User: A leucine at the end of a helix lies in the middle of the site on my target, an HTH luxR-type domain-containing protein from Cytophagales.
The target sequence is: MEKSITNINHVLSPREHEVLRLISTGYKRDEIAHKMQISKLTYDGYRKNIRMKLGIKNQADWMKVLYQISIKS
The starting nanobody is: QVQLQESGGGLEQAGDSLRLSCAASGLISSTLFAGWFRQAPGKEREFVAYINLLLDNTYYTNSVKGRFTISRDNAKNTVYLQMNSLKPEDTAVYYCARATTGRGATTPEGYAYWGQGTQVTVSS

Here is the predicted structure of the unmutated complex.
């Protein structure tokens, strides 16, 4: 039996989801900013928005989110 | 889009326990946060607790911390508020709510969907 579906895609913007996907793939801050054609500060803003929207309070929460993204791709 | 139905309210004596339920239906996969709020007569609706349905972390207002527990049953799409050691000050209409994101999750403005409320009355 599968868990009830809370779909991160319903909550995040397409750009926020792309940031999360690139983090989960292993790219670093500078690499992500370059790939998305944004400044590093804009990347930091996306990261803050993701934390707020998903309710990430700590590193363990981040790891849970990144794991969920990695197994869905 | 999302419909919420509270149940379990009632009249209790101080020191007693009560469990509120909030059954959700509709497009619930788009809501990451479930919260409980309460409103006493003559006061504004105030935050009680939330649960993050994605990450299972919880947060409580100070006056209920250690006495109230928010939890969920994903199979039933139901969120609970277990209220132990009830005090007369807990007397209020309790509302469950759902939010799309965690933005403003301790404020009523952060929640898009609301139940009708259930009365909890605690006598001394």
């Amino acid at each position: 039996m599968e868990k009830s579906i809370t779909n991160i895609n319903h909550v995040l913007s397409p750009r926020e989801h792309e940031v999360l996907r690139l983090i989960s793939t292993g790219y670093k801050r500078d690499e992500i900013a370059h790939k998305m054609q944004i400044s590093k500060l804009t990347y930091d803003g996306y990261r803050k928005n993701i934390r707020m929207k998903l309710g990430i309070k700590n590193q363990a929460d981040w790891m849970k989110v990144l794991y969920q993204i990695s197994i869905k791709s | 889009q999302v419909q919420l139905q509270e149940s379990g309210g009632g009249l209790e004596q101080a020191g007693d326990s009560l469990r509120l339920s909030c059954a959700a239906s509709g497009l619930i996969s788009s809501t990451l946060f479930a919260g409980w709020f309460r409103q006493a007569p003559g006061k504004e609706r105030e935050f009680v607790a939330y649960i993050n349905l994605l990450l299972d972390n919880t947060y409580y207002t100070n006056s209920v911390k250690g006495r109230f527990t928010i939890s969920r049953d994903n199979a039933k799409n139901t969120v609970y508020l277990q209220m132990n050691s009830l005090k007369p000050e807990d007397t209020a209409v309790y509302y469950c709510a759902r939010a799309t994101t965690g933005r403003g999750a301790t404020t009523p403005e952060g929640y898009a969907y609301w139940g009708q409320g259930t009365q909890v009355t605690v006598s001394s």
How do they meet?

Model: Numbering sequentially along each chain, that leucine is the target's Leu54. It touches Leu32 and Phe33 in the binder's CDR1 loop and the binder's own Leu54 in CDR2. CDR2 also reaches the target helix bearing Asp61, Lys64 and Val65, while CDR3 lies against the target's Met52 and Lys53. All structures and outcomes here are model predictions, with no experimental test behind them. Each mutant is compared with the reference, the best design so far.

User: How does Y50S+G102P look for binding?

Model: Poor; predicted binding deteriorates. In CDR2, Tyr50 grazes the target's Lys57, and serine makes no lasting contact. In CDR3, Gly102 forms a backbone hydrogen bond with the target's Lys53. Proline rests against the target's Met52, Lys53 and Gly55 but loses that bond, perhaps because it has no amide hydrogen to donate. Either mutation could be responsible.

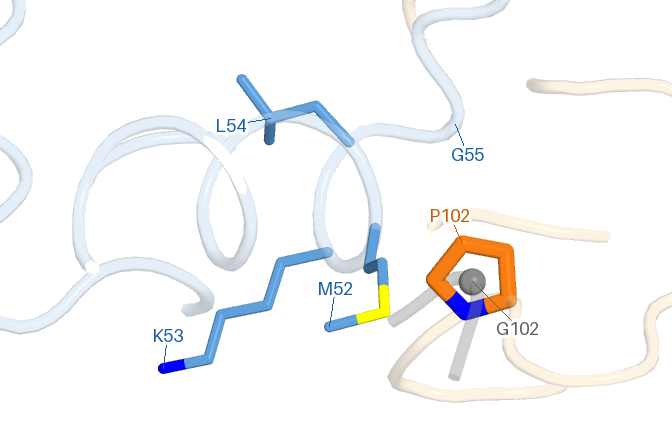
G102P beside target Met52, Lys53 and Gly55, with the old side chain gray, the new one orange and target residues blue. Each close-up shows one of several predicted models, with close polar atoms joined by dashes; only those that persist from model to model count as bonds in the text.

User: Does L55I+T100L do anything to binding at all?

Model: Yes, it is predicted to strengthen it, and this mutant becomes the reference. Ile55 in CDR2 keeps leucine's contacts with the target's Asp61, Lys64 and Val65, giving up Ile56. Position 100 in CDR3 only brushes the target's Val11 either way. Elsewhere, the binder's Ile28, Leu53 and Leu54 gain contacts with the target's Ile5, Ser4 and Gln68, respectively, while contacts with the target's Lys57 recede. Isoleucine's branching near the backbone may seat the loop better, though neither mutation can take sole credit.

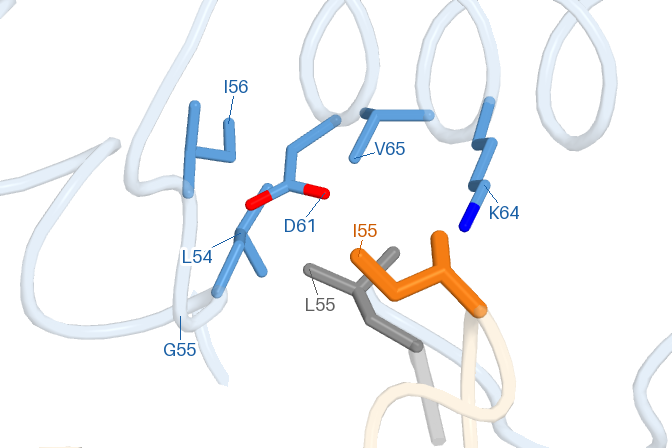
L55I with target Ile56, Asp61, Lys64 and Val65.

User: Should I expect L32Y to boost binding?

Model: No, expect a steep decline. Leu32 nestles against the target's Thr6, Val11 and Leu54, whereas with tyrosine the model cannot place the binder reliably. The ring is probably too bulky for this largely nonpolar spot.

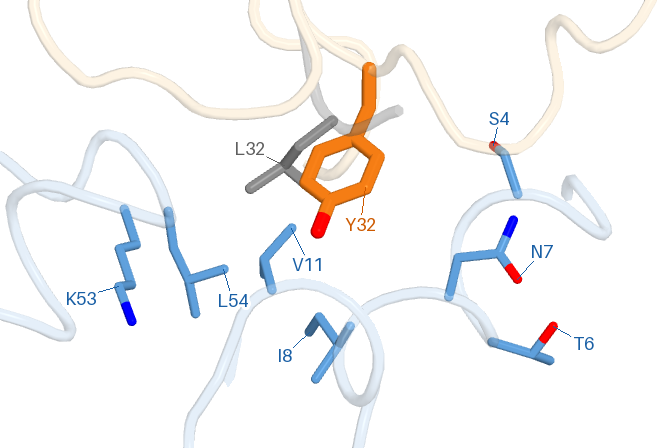
L32Y among target Thr6, Val11 and Leu54.

User: In the computational model, does I55Y+T101Y tighten or loosen the complex?

Model: It loosens the modelled complex. Tyr55 leaves the target's Asp61 and Lys64, keeps Val65, and reaches Ile8, Leu54, Gln68 and Ile69. Tyr101 in CDR3 touches the target's Val11 and Lys53, as threonine does. The binder shifts, losing the recently gained contacts of Ile28, Leu53 and its own Leu54 while forming others. Accommodating one or both rings may force that move.

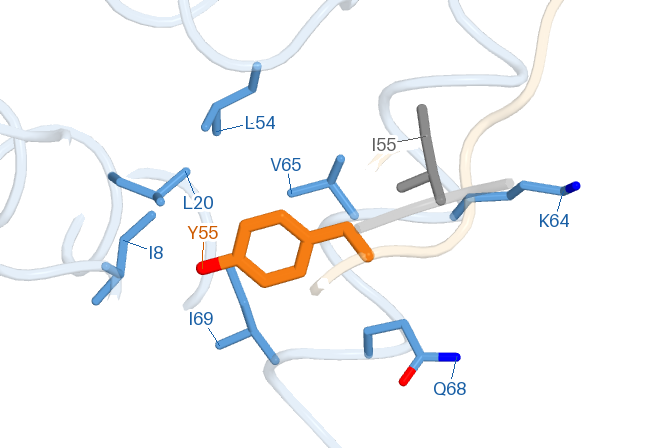
I55Y near target Ile8, Leu54, Val65, Gln68 and Ile69.

User: True or false: the R103K mutant binds less tightly than the reference.

Model: False; predicted binding is roughly equal, so Arg103 stays. Both side chains lie against the target's Met52 from CDR3, and their long hydrocarbon stems presumably serve equally well.

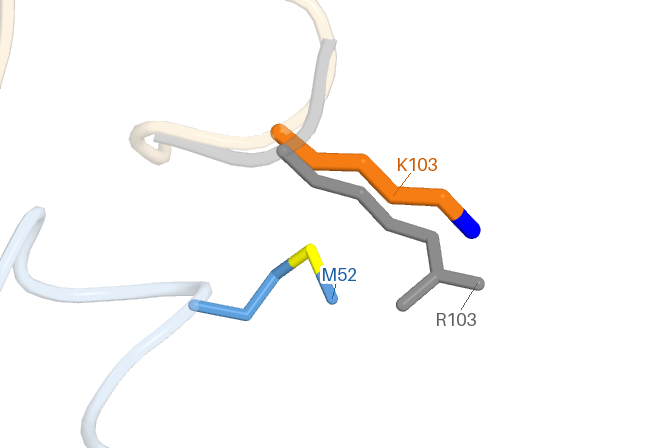
R103K beside target Met52.

User: How does L32V look?

Model: Promising: predicted binding improves, making this the reference. Leucine presses on the target's Thr6, Val11 and Leu54, while valine only skims Thr6, Lys53 and Leu54. The binder's Ser29 gains a hydrogen bond to the target's His10, and framework residue Asn74 meets the target's Ile5, although Ser30 and Thr101 lose contact with the target's His10 and Val11, respectively. The smaller side chain may let CDR1 settle better along the target's N-terminal stretch.

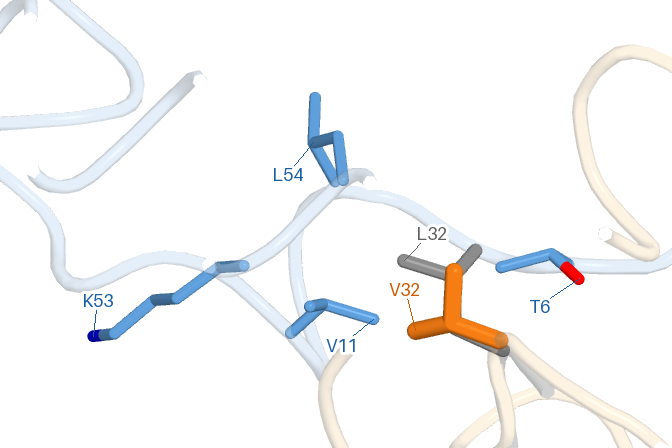
L32V with target Thr6, Val11, Lys53 and Leu54.

User: With Val32 in place, does R103K do anything?

Model: Not really, it is again neutral in the model. Lysine preserves both the positive charge and the contact with the target's Met52. The reference keeps arginine.

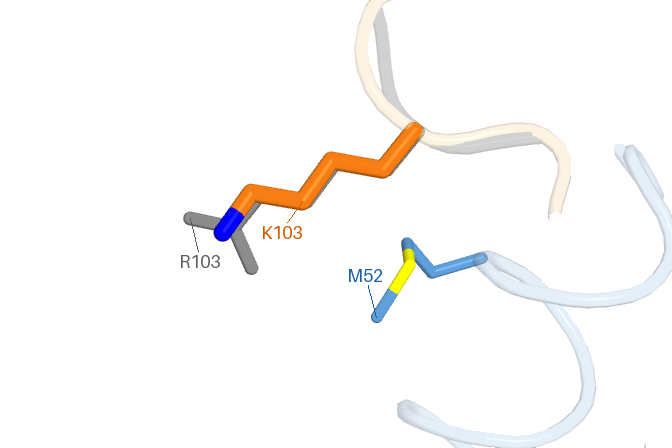
R103K next to target Met52.

User: Should I expect a boost from T31A+N57H?

Model: No, a large decline is predicted. Position 31 in CDR1 still bonds to the target's Thr6 through its backbone, which needs no particular side chain. In CDR2, however, Asn57 hydrogen-bonds to the target's Asp61 and Lys64, whereas histidine merely grazes Asp61. An amide can donate to the acid and accept from the lysine at once, so losing it is a plausible cause, though T31A may contribute.

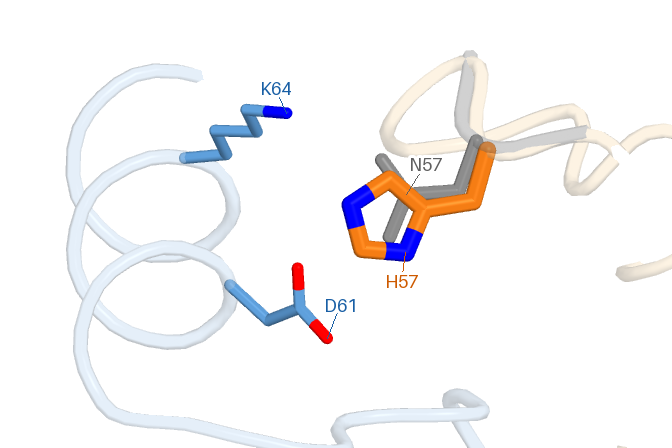
N57H facing target Asp61 and Lys64.

User: Does V32F+Y50H tighten or loosen the modelled complex?

Model: It loosens it greatly. Phe32 makes fuller contact than valine, touching the target's Thr6, Val11 and Leu54. Yet the binder's Ile28, Ser29 and Thr31 lose their links to the target's Ile5, His10 and Thr6, respectively. His50 also drops tyrosine's hydrogen bond to the target's Lys57. The ring at 32 may wedge CDR1 away, although this pair cannot establish that.

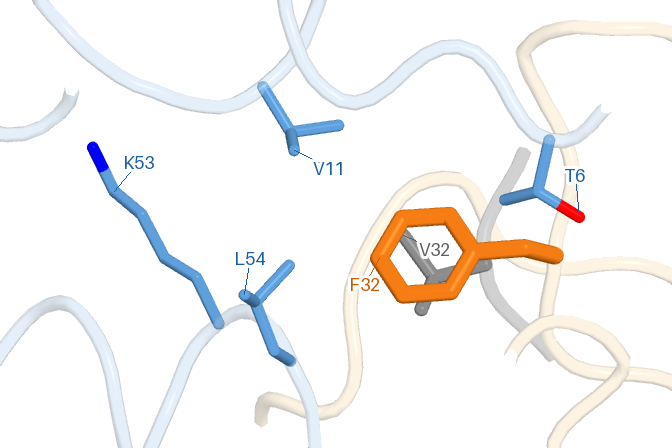
V32F among target Thr6, Val11 and Leu54.

User: True or false: L54F+I55L binds less tightly than the reference.

Model: True, according to the prediction. The binder's Leu54 sits against the target's Ile8, Leu54, Val65 and Gln68. Phenylalanine keeps these and adds Ser4 and Thr6. Leu55 retains the target's Asp61 and picks up Ile56, but releases Lys64 and Val65. The extra ring contacts may not make up for the poorer hold on that helix.

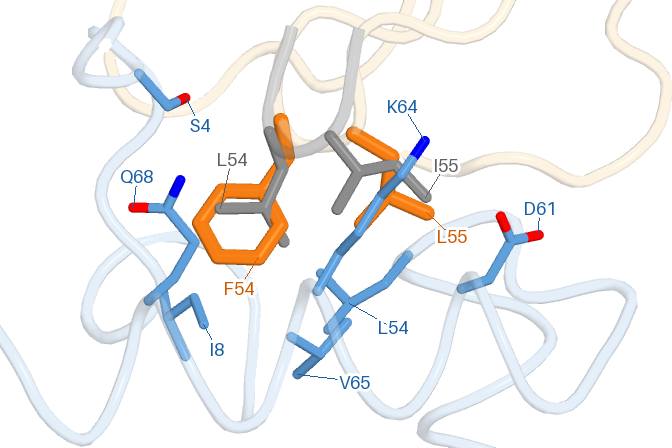
L54F+I55L with target Ile8, Leu54, Asp61, Lys64, Val65 and Gln68.

User: How does F33Y+N57K look for binding?

Model: Poor; computed binding drops. Tyr33 rests on the target's Gly55 just as phenylalanine does. The binder's new Lys57 forms a salt bridge with the target's Asp61, replacing asparagine's hydrogen bonds to Asp61 and Lys64. Placing a positive charge near the target's Lys64 may offset that attraction, but the added hydroxyl at 33 could also matter.

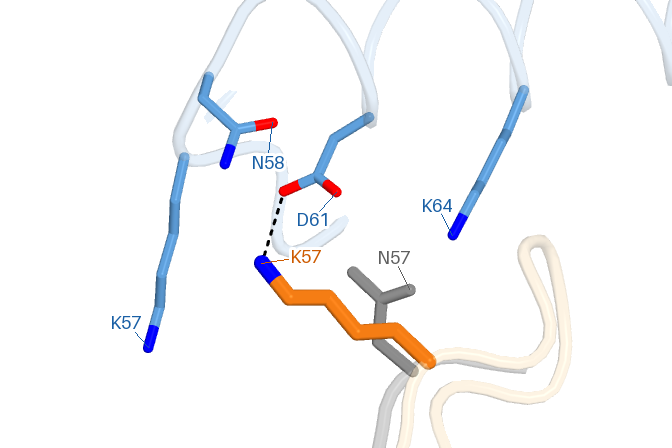
N57K near target Asp61 and Lys64.

User: Does L54R do anything to binding at all?

Model: Yes, it weakens predicted binding severely, leaving no trustworthy docked arrangement. The binder's leucine covers the nonpolar patch formed by the target's Ile8, Leu54 and Val65. Arginine would probably bury a charge there with nothing to compensate for it.

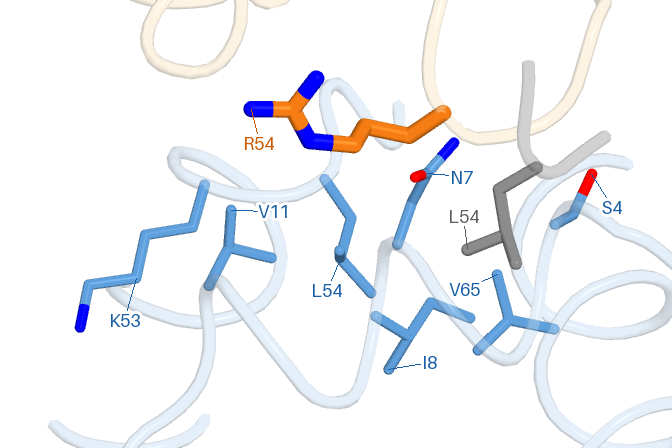
L54R by target Ile8, Leu54 and Val65.

User: Should I expect V32L+I55L to boost binding?

Model: No, expect a decline. Leu32 trades valine's light contacts for the target's Asn7 and Val11. Leu55 keeps isoleucine's partners and adds the target's Ile56 and a backbone hydrogen bond to Lys64. But the binder shifts: Ser29 loses its bonds to the target's Asn7 and His10, and Ile28 leaves the target's Ile5. Those CDR1 losses seem to outweigh the CDR2 gains.

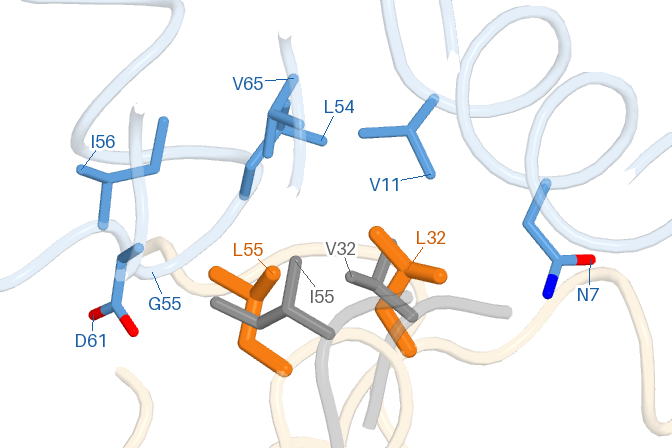
V32L+I55L with target Asn7, Val11, Ile56, Asp61 and Val65.

User: In the model, does V32N+Y50T tighten or loosen the complex?

Model: It loosens it drastically, and no dependable pose is predicted. Asparagine would put a polar amide by the target's Leu54, and threonine is probably too short for Tyr50's bond to the target's Lys57. Without a reliable structure, these explanations are tentative.

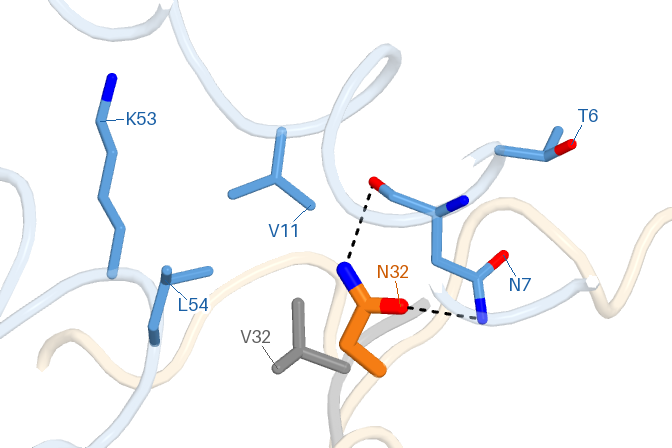
V32N near target Thr6, Val11, Lys53 and Leu54.

User: True or false: V32I+T101N binds less tightly than the reference.

Model: True, and by a wide predicted margin. Ile32 bears on the target's Val11 and Leu54 more fully than valine, while Asn101 keeps threonine's contact with the target's Lys53. The binder's Ser29 and Thr31 lose their hydrogen bonds to the target's Thr6, Asn7 and His10. Even one extra carbon at 32 may disturb CDR1, though T101N could share the blame.

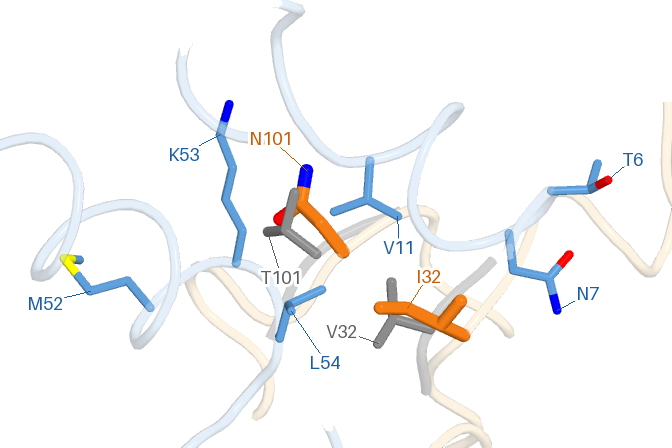
V32I+T101N with target Val11, Lys53 and Leu54.

User: How does Y50H+A105V look?

Model: Promising: modelled binding improves, and this mutant becomes the reference. His50 gives up the hydrogen bond to the target's Lys57, and position 105 in CDR3 has no lasting target contact as either alanine or valine. The binder's Val32 now sits more firmly on the target's Leu54, but the contacts do not really explain the gain. Since His50 is tolerated here, Phe32 looks the likelier problem in V32F+Y50H.

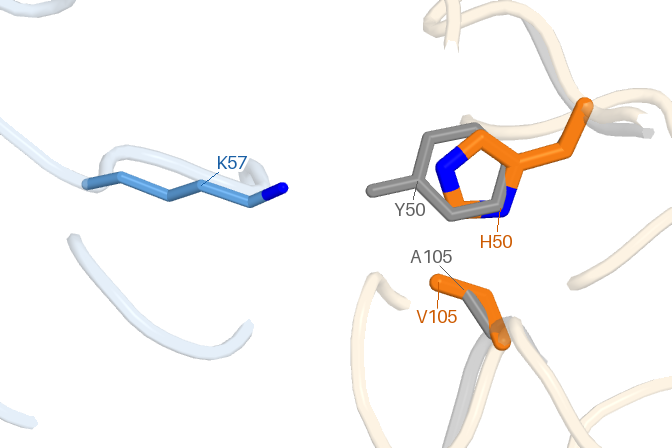
Y50H+A105V, with target Lys57.

User: Does I55L+D56P do anything to binding?

Model: Yes, the model predicts weakening. Leu55 keeps isoleucine's partners and adds the target's Ile56. In CDR2, Asp56 only brushes the target's Met1, while proline leans on its Lys64. The binder's Asn57 loses its bond to that lysine, and the binder's Leu54 leaves the target's Gln68. Proline's rigidity or leucine's different shape may distort the loop.

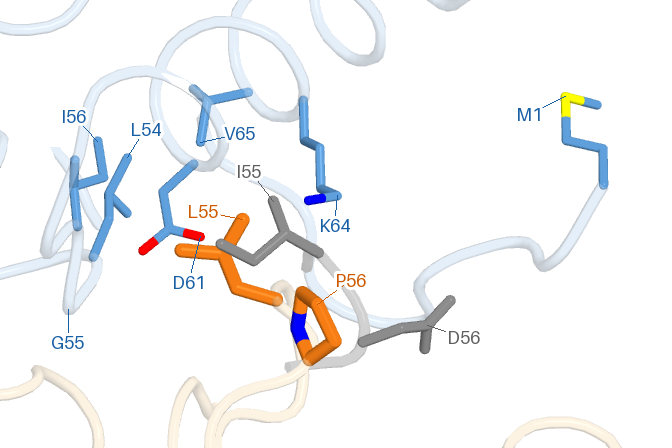
I55L+D56P with target Met1, Ile56, Asp61, Lys64 and Val65.

User: Which design is best overall?

Model: The one carrying L32V+Y50H+L55I+T100L+A105V. It is predicted to bind far better than the starting nanobody, with a confidently modelled interface.
Its sequence is: QVQLQESGGGLEQAGDSLRLSCAASGLISSTVFAGWFRQAPGKEREFVAHINLLIDNTYYTNSVKGRFTISRDNAKNTVYLQMNSLKPEDTAVYYCARALTGRGVTTPEGYAYWGQGTQVTVSS

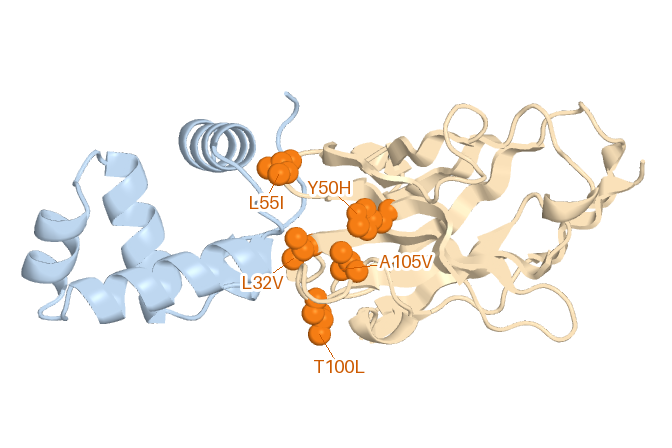
The whole final complex, with the target pale blue, the binder pale orange and side chains that differ from the start as orange spheres.

User: So what does this target want from a binder?

Model: The predictions favor modest nonpolar side chains around the target's Leu54. At binder position 32, valine does best, apparently because it leaves Ser29 and Thr31 free to hydrogen-bond along the target's Thr6, Asn7 and His10. At binder position 54, leucine suits the patch of target Ile8, Leu54 and Val65. At 55, isoleucine against the target's Asp61, Lys64 and Val65 is favored, though it is only ever changed alongside another residue.

Around that core, the predictions favor the binder's Asn57 bridging the target's Asp61 and Lys64, Gly102 bonding to the backbone of the target's Met52 and Lys53, and arginine or lysine at 103 against that methionine. Tyr50's bond to the target's Lys57 appears dispensable.

They argue most clearly against tyrosine at binder position 32 and arginine at 54. Paired mutations also caution against other large or polar residues at 32, rings at 54 or 55, replacing Asn57, and proline at 56 or 102. Extra contact from one side chain tends not to help when it comes with the loss of neighboring hydrogen bonds.